Side-chain edits in a minibinder against a STAS domain-containing protein

A tyrosine stands at one end of the binding site on this STAS domain-containing protein, offering both an aromatic ring and a hydroxyl group. The rest of the site is largely helical, mixing aliphatic side chains with serines and charged residues. A 63-residue minibinder lays its first helix across this surface, while its second helix meets one edge.

Target sequence: MMKDMILRDGNRLIVSGAVTIENVVKLTELGSAMLNQEDWVIDMQQVTEVDSSAVSMLLEWQRRAHRQNGQIQFANLPEALKSLAQLYGVSELIPMG

Starting binder: SKAETKYGILSGLGELLGRAVKFNPKMRPKAKEIIKKFVEKIDPEDLDDDLQEEIDEVQAMFA

Co-folded model of the target and the binder:
Amino acid sequence: MMKDMILRDGNRLIVSGAVTIENVVKLTELGSAMLNQEDWVIDMQQVTEVDSSAVSMLLEWQRRAHRQNGQIQFANLPEALKSLAQLYGVSELIPMG
Amino acid sequence: SKAETKYGILSGLGELLGRAVKFNPKMRPKAKEIIKKFVEKIDPEDLDDDLQEEIDEVQAMFA
């Protein structure tokens, strides 16, 4: 069931469902296990709910990808997530391709 | 590891909420609540000294 929330399609990870404090740790680990030194696109079009922890998850994925010399771009961020990133002043740290 | 991920998420929350409180001090009670809720979800089996130290540090930021 948790494995259905992040699906791999080539170098694109498709995140679905809620990303909140209730599941963010498990989701962060699931996505991190898929990342490597290649470049990735994280597609969030199917994300239905977010909170502040979702922003922290994106930043943690970026830090882990950077340590592996890979890059992450985020696609189709929900408007709520963009608003939280603006509130925290980290919009420039979330590359959107 | 789960402990490493919990540390990373918690540290990031502390930084993000710290920025929010700096711009809007009325956010301090909400920041405390968000951190408390995250810490309450940490399984005691996953606590190590580094994670406990980070918990104490982040909670102190919003005390």
């Amino acid at each position: 069931m948790m494995k259905d929330m992040i699906l791999r399609d080539g170098n694109r990870l498709i995140v679905s469902g809620a990303v909140t404090i209730e599941n963010v740790v498990k989701l962060t680990e699931l996505g991190s296990a898929m990342l490597n030194q290649e470049d990735w696109v994280i597609d969030m079009q199917q994300v239905t709910e977010v909170d502040s922890s979702a922003v922290s998850m994106l930043l943690e994925w970026q830090r882990r990808a950077h340590r592996q010399n890979g890059q992450i771009q985020f696609a189709n961020l929900p408007e709520a997530l963009k608003s939280l990133a603006q509130l925290y002043g980290v919009s420039e740290l979330i590359p959107m391709g | 590891s789960k402990a490493e991920t919990k540390y990373g998420i918690l540290s990031g929350l502390g930084e993000l909420l710290g920025r929010a409180v700096k711009f809007n001090p009325k956010m301090r009670p909400k920041a405390k609540e968000i951190i408390k809720k995250f810490v309450e979800k940490i399984d005691p089996e996953d606590l190590d000294d580094d994670l406990q130290e980070e918990i104490d540090e982040v909670q102190a930021m919003f005390a």

All structures and binding outcomes described here are computed rather than measured.

Trial 1. Lys6Ala shortens a first-helix lysine that rests against the target's Val25. In this binder, the edit is predicted to improve binding greatly. Ala6 only grazes Val25, while the binder's Phe38 gains contact with the target's Val24. Removing a long, charged side chain probably lets the binder settle onto these valines. The edit is kept.

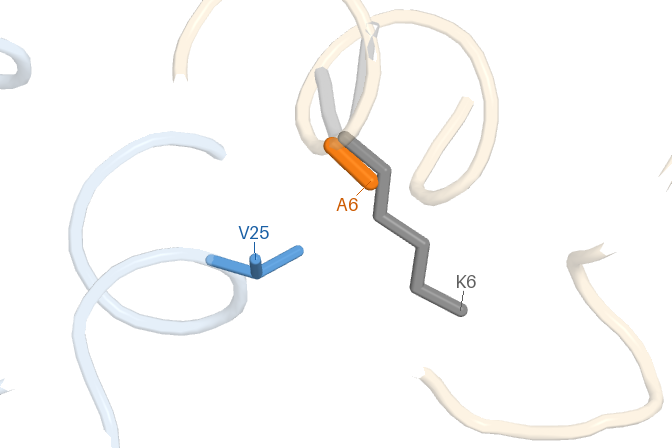
Lys6Ala beside the target's Val25, with the old side chain gray, the new one orange and the target blue. Here and below, any dashes link polar atoms that lie close in one sampled model; the text goes by what most predictions agree on, which may be fewer bonds.

Trial 2. Lys2Met/Lys36Asp replaces a first-helix lysine that skims the target's Val25 and Glu29, and a second-helix lysine with no lasting target contact. The predicted effect is stronger binding. Met2 lies against Val25, Lys26 and Glu29, while Asp36 stays off the interface. Methionine's flexible, nonpolar chain is the likelier cause, although neither edit is tested alone. Both are kept.

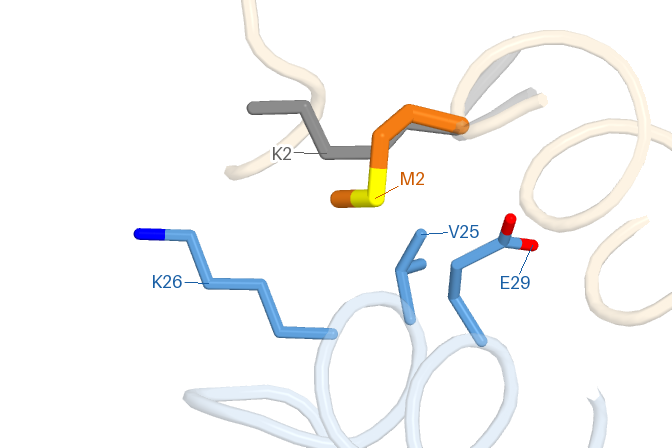
Lys2Met with the target's Val25, Lys26 and Glu29.

Trial 3. Leu16Phe/Ile34Leu changes a first-helix leucine seated among the target's Val55, Ser56, Leu59, Tyr88 and Val90, and a second-helix isoleucine that brushes its Ser52. For predicted binding, the pair is detrimental and is dropped. Phe16 loses Val90, and Leu34 reaches the target's Ile21. A flat ring may fit less well than leucine, but either edit could be responsible.

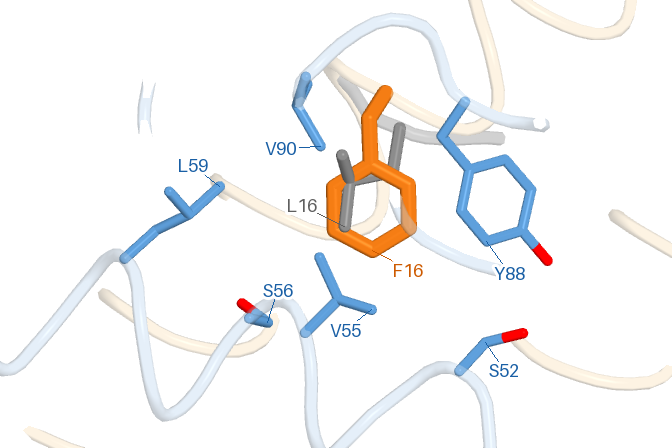
Leu16Phe among the target's Val55, Leu59, Tyr88 and Val90.

Trial 4. Leu16Ile exchanges the same leucine for its beta-branched isomer. In the model, this leaves binding essentially as it was. Ile16 holds the target's Val55, Leu59 and Tyr88 but releases Ser56 and Val90. Similar nonpolar bulk apparently suffices in this setting. Leu16 stays.

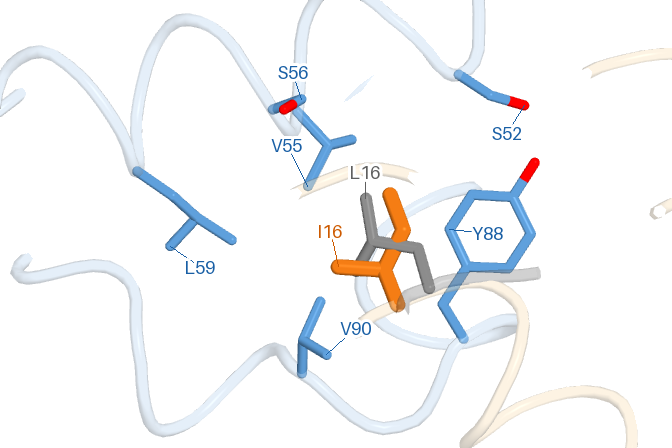
Leu16Ile among the target's Val55, Ser56, Leu59, Tyr88 and Val90.

Trial 5. Met2Arg/Leu13Phe alters the methionine on the target's Val25, Lys26 and Glu29, and a first-helix leucine covering its Ser52, Ser53 and Ser56. The variant is predicted to engage the target far less strongly than the best design so far. Arg2 sits near the like-charged Lys26, Phe13 loses Ser56, and the binder's Leu16 leaves the target's Leu59 and Val90. Repulsion and crowding may outweigh a new salt bridge from the binder's Arg19 to the target's Glu92. Neither edit is kept.

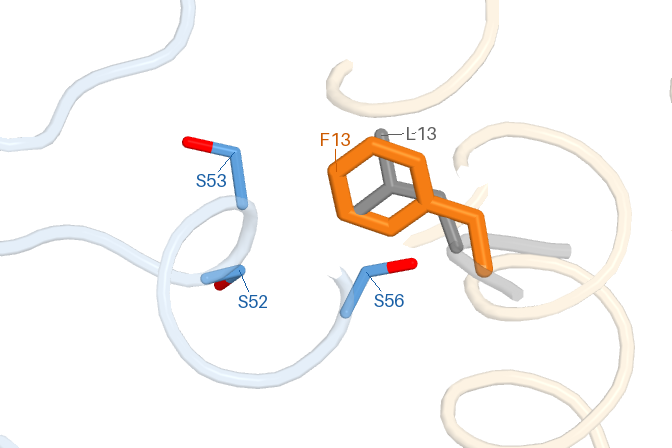
Leu13Phe over the target's Ser52, Ser53 and Ser56.

Trial 6. Ser1Arg/Met2Ile changes the terminal serine, which hardly reaches the target's Glu29, along with the same methionine. Following these edits, modelled binding is weaker, so both are dropped. Arg1 forms a salt bridge with Glu29, but Ile2 misses the target's Val25 and Lys26. An exposed ion pair probably does not repay the lost packing.

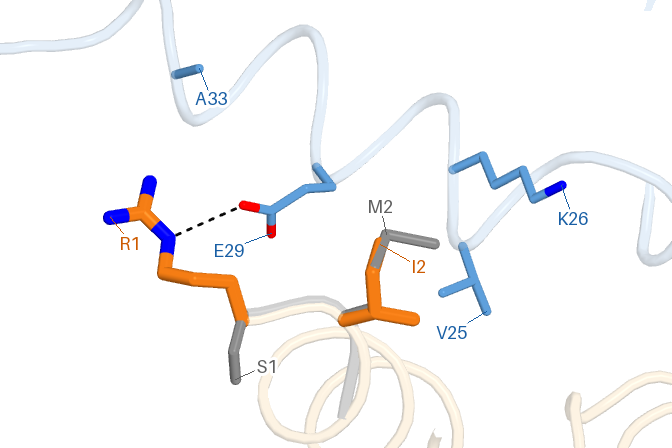
Ser1Arg/Met2Ile near the target's Val25, Lys26 and Glu29.

Trial 7. Met2Gly/Gly12Ser removes that methionine's side chain and enlarges a first-helix glycine just touching the target's Ser56. Introduced together, the edits are predicted to impair binding severely, and are discarded. Gly2 offers only a backbone hydrogen bond to the target's Glu29. Ser56 now bonds to the binder's Ser12 and Leu13 backbone instead of its Ile9 backbone. Lost packing, a shifted helix or both may be the cause.

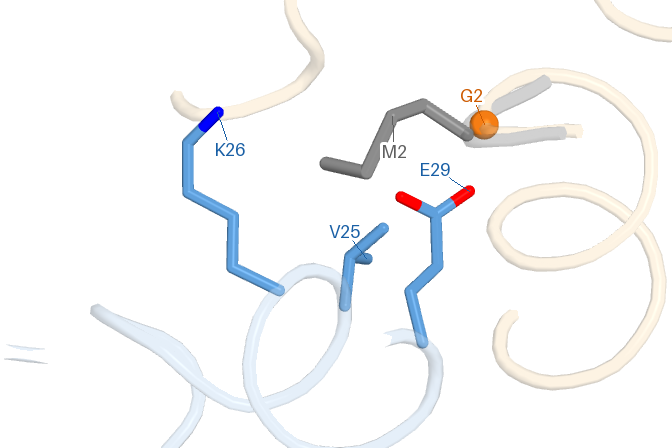
Met2Gly with the target's Val25, Lys26 and Glu29.

Trial 8. Leu13Arg replaces the leucine over the target's Ser52, Ser53 and Ser56. The expected effect is much weaker binding, so Leu13 stays. The variant cannot be placed reliably on the target, leaving no contacts to interpret. Plausibly, a long, charged side chain cannot be buried against these serines.

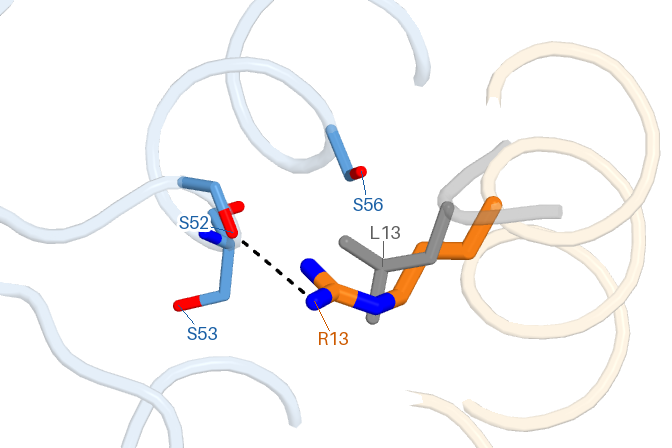
Leu13Arg with the target's Ser52, Ser53 and Ser56.

Trial 9. Leu17Gln/Lys41Asn changes a first-helix leucine on the target's Tyr88 and a second-helix lysine salt-bridged to its Glu22. As far as computed binding goes, the pair is beneficial. Gln17 both rests on Tyr88 and hydrogen-bonds to it, and the binder's Phe23 joins in against the tyrosine. Asn41 trades Glu22 for the target's Ile21. Fuller engagement of Tyr88 may explain the gain, though the edits are not separated. Both are kept.

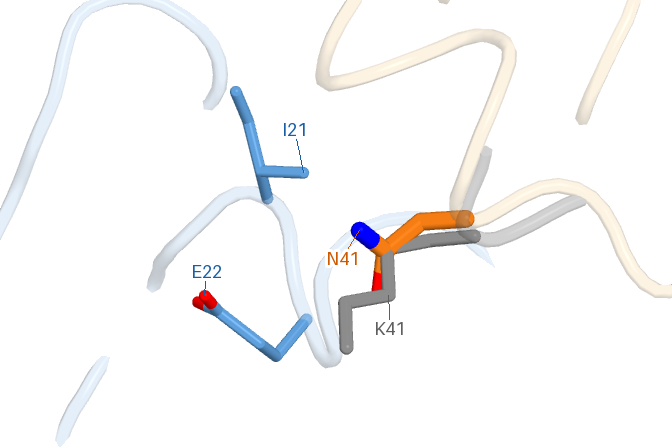
Lys41Asn beside the target's Ile21 and Glu22.

Trial 10. Leu16Tyr/Asn41Phe replaces the leucine now touching the target's Val55, Ser56, Tyr88 and Val90, and the asparagine on its Ile21. The pair sharply reduces predicted binding and is dropped. Tyr16 hydrogen-bonds to the target backbone at Ser52 and Ser56, and Phe41 covers Ile21 and Glu22. However, the binder's Met2 loses the target's Val25, and Leu13 loses Ser52, suggesting that added bulk displaces the first helix.

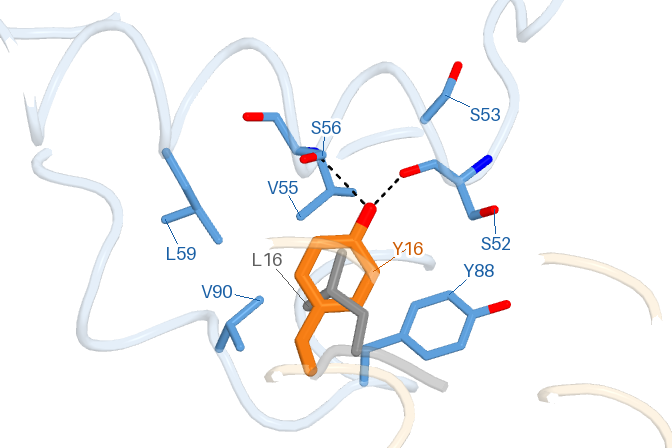
Leu16Tyr among the target's Ser52, Val55, Ser56, Leu59 and Tyr88.

Trial 11. Tyr7Lys/Gln17Leu changes a first-helix tyrosine with no stable target contact and the glutamine bonded to the target's Tyr88. This variant is expected to engage the target less strongly than the best design so far, and is set aside. Leu17 still touches Tyr88, but the hydrogen bond and the binder's Phe23 contact disappear. That supports a role for glutamine, although Lys7 could act indirectly from outside the interface.

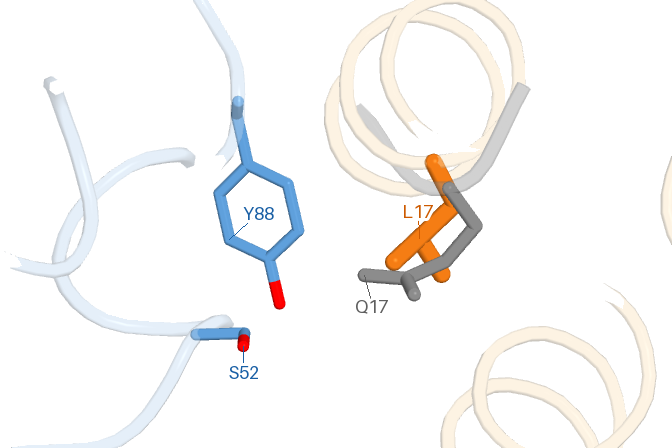
Gln17Leu with the target's Ser52 and Tyr88.

Trial 12. Leu16Ile is tried again, now alongside Gln17 and Asn41, replacing the leucine on the target's Val55, Ser56, Tyr88 and Val90. After the edit, the binder is predicted to bind more weakly, so Leu16 stays. Ile16 exchanges Val90 for Leu59, while Tyr88 loses its contact with the binder's Phe23 and its backbone bond to Arg19. A swap tolerated earlier may now disturb the arrangement around the tyrosine.

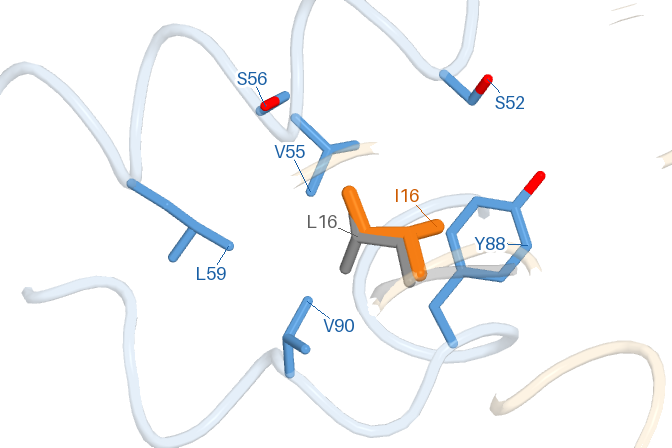
Leu16Ile with the target's Val55, Ser56, Leu59, Tyr88 and Val90.

Trial 13. Gly8Glu/Leu16Ile combines that swap with an edit to a first-helix glycine lying close to the target's Ser56, Glu60 and Arg63. In this binder, the pair impairs modelled binding and is dropped. Glu8 presses against the like-charged Glu60, and the binder's Ile9, Leu13 and Arg19 lose some packing. Repulsion is plausible, but Leu16Ile is already unfavorable alone.

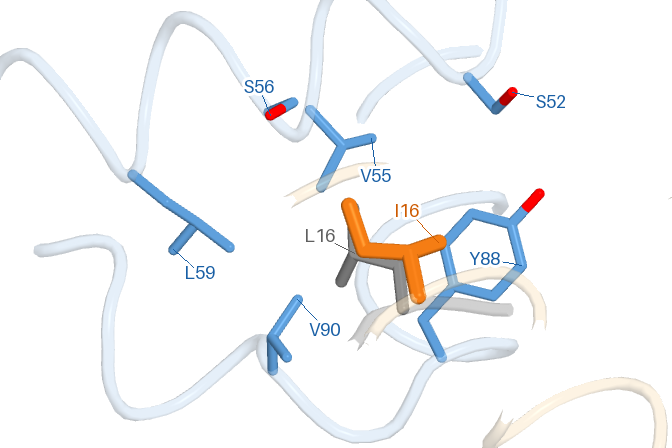
Leu16Ile near the target's Val55, Ser56, Tyr88 and Val90.

Trial 14. Met2Lys/Ile9Ser replaces the methionine on the target's Val25, Lys26 and Glu29, and a first-helix isoleucine nestled among its Val24, Thr28, Ser56, Met57 and Glu60. The computed effect is far weaker binding, and neither edit is kept. Both new residues make only glancing contact, and the binder's Leu13 loses the target's Ser53 and Ser56. Serine is probably too small and polar for this hollow, though Lys2 may share the blame.

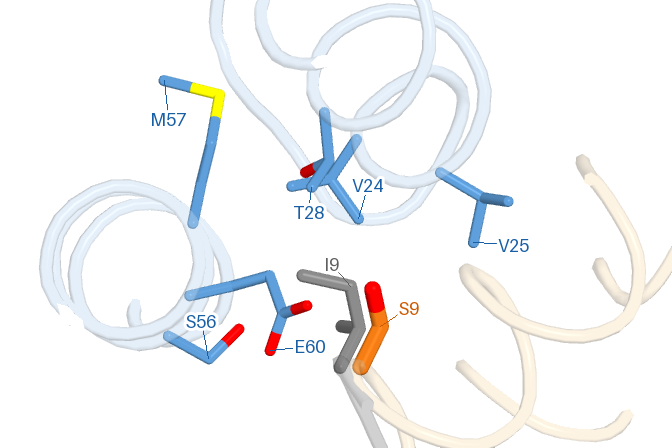
Ile9Ser among the target's Val24, Thr28, Ser56, Met57 and Glu60.

Trial 15. Gly8Tyr/Gln17Trp changes the glycine near the target's Glu60 and the glutamine on its Tyr88. For predicted binding, the pair is highly detrimental and is discarded. Tyr8 meets Glu60, while Trp17 touches Tyr88 and hydrogen-bonds to the target's Ser52. The binder's Ile9, Phe23 and Asn41 all lose contacts, so the large rings may pry the surfaces apart.

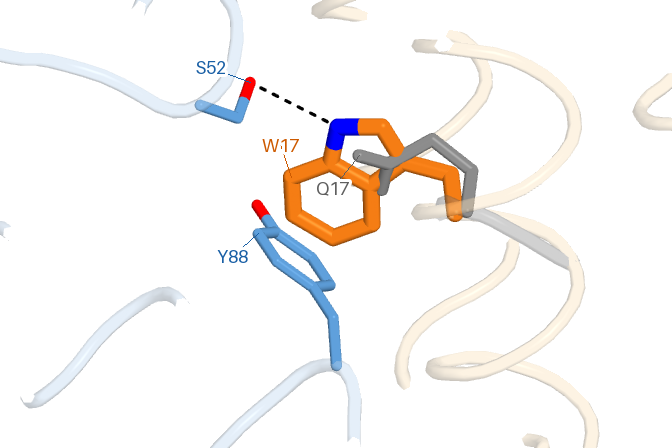
Gln17Trp with the target's Ser52 and Tyr88.

Trial 16. Arg19Leu replaces a first-helix arginine that lies on the target's Tyr88 and Val90 and hydrogen-bonds to the backbone of Tyr88 and Gly89. The edit leaves predicted binding about as it was. Leu19 scarcely reaches Tyr88 and Val90, so the contacts do not explain the tolerance. Perhaps water competes well for those hydrogen bonds. Arg19 stays.

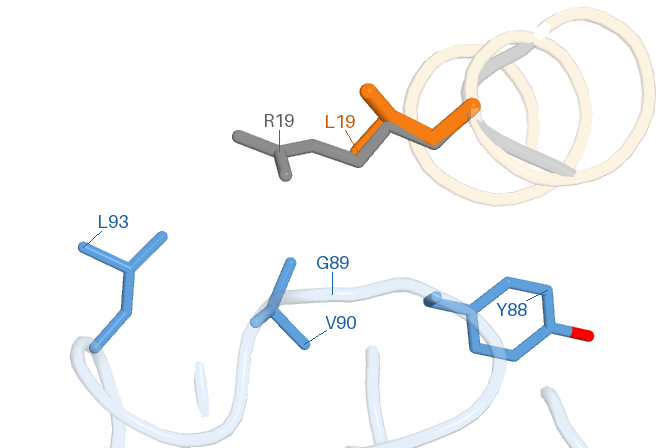
Arg19Leu beside the target's Tyr88, Gly89, Val90 and Leu93.

The best design overall comes from trial 9. It carries Lys2Met/Lys6Ala/Leu17Gln/Lys36Asp/Lys41Asn and is predicted to bind far better than the starting binder, with a confidently modelled interface.

Final binder: SMAETAYGILSGLGELQGRAVKFNPKMRPKAKEIIDKFVENIDPEDLDDDLQEEIDEVQAMFA

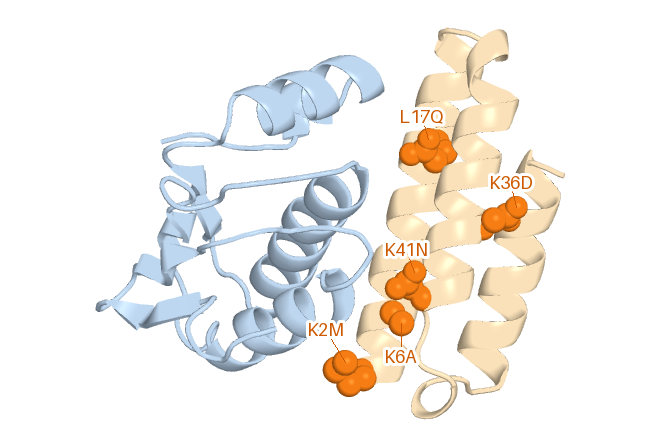
The final complex, with the target pale blue, the binder pale orange and side chains that differ from the start as orange spheres.

Against this target, the predictions favor a row of nonpolar, nonaromatic side chains on the binder's first helix: Met2 on the target's Val25 and Lys26, Ile9 between Val24 and Met57, Leu13 over the serines, and Leu16 beside Val55 and Val90. They favor alanine over lysine at binder position 6, the only gain traced to a single edit. Paired edits suggest that the target's Tyr88 prefers a partner that both packs and hydrogen-bonds, such as Gln17, with Phe23 alongside. The binder's Thr5 and Phe38 also line the interface but are not varied, while position 19 accepts arginine or leucine.

The predictions disfavor arginine at binder position 13 and, in the final setting, isoleucine at 16. On the less direct evidence of paired edits, they also disfavor shrinking positions 2 and 9, placing like charges near the target's Lys26 or Glu60, and adding aromatic bulk at binder positions 8, 13, 16 or 17.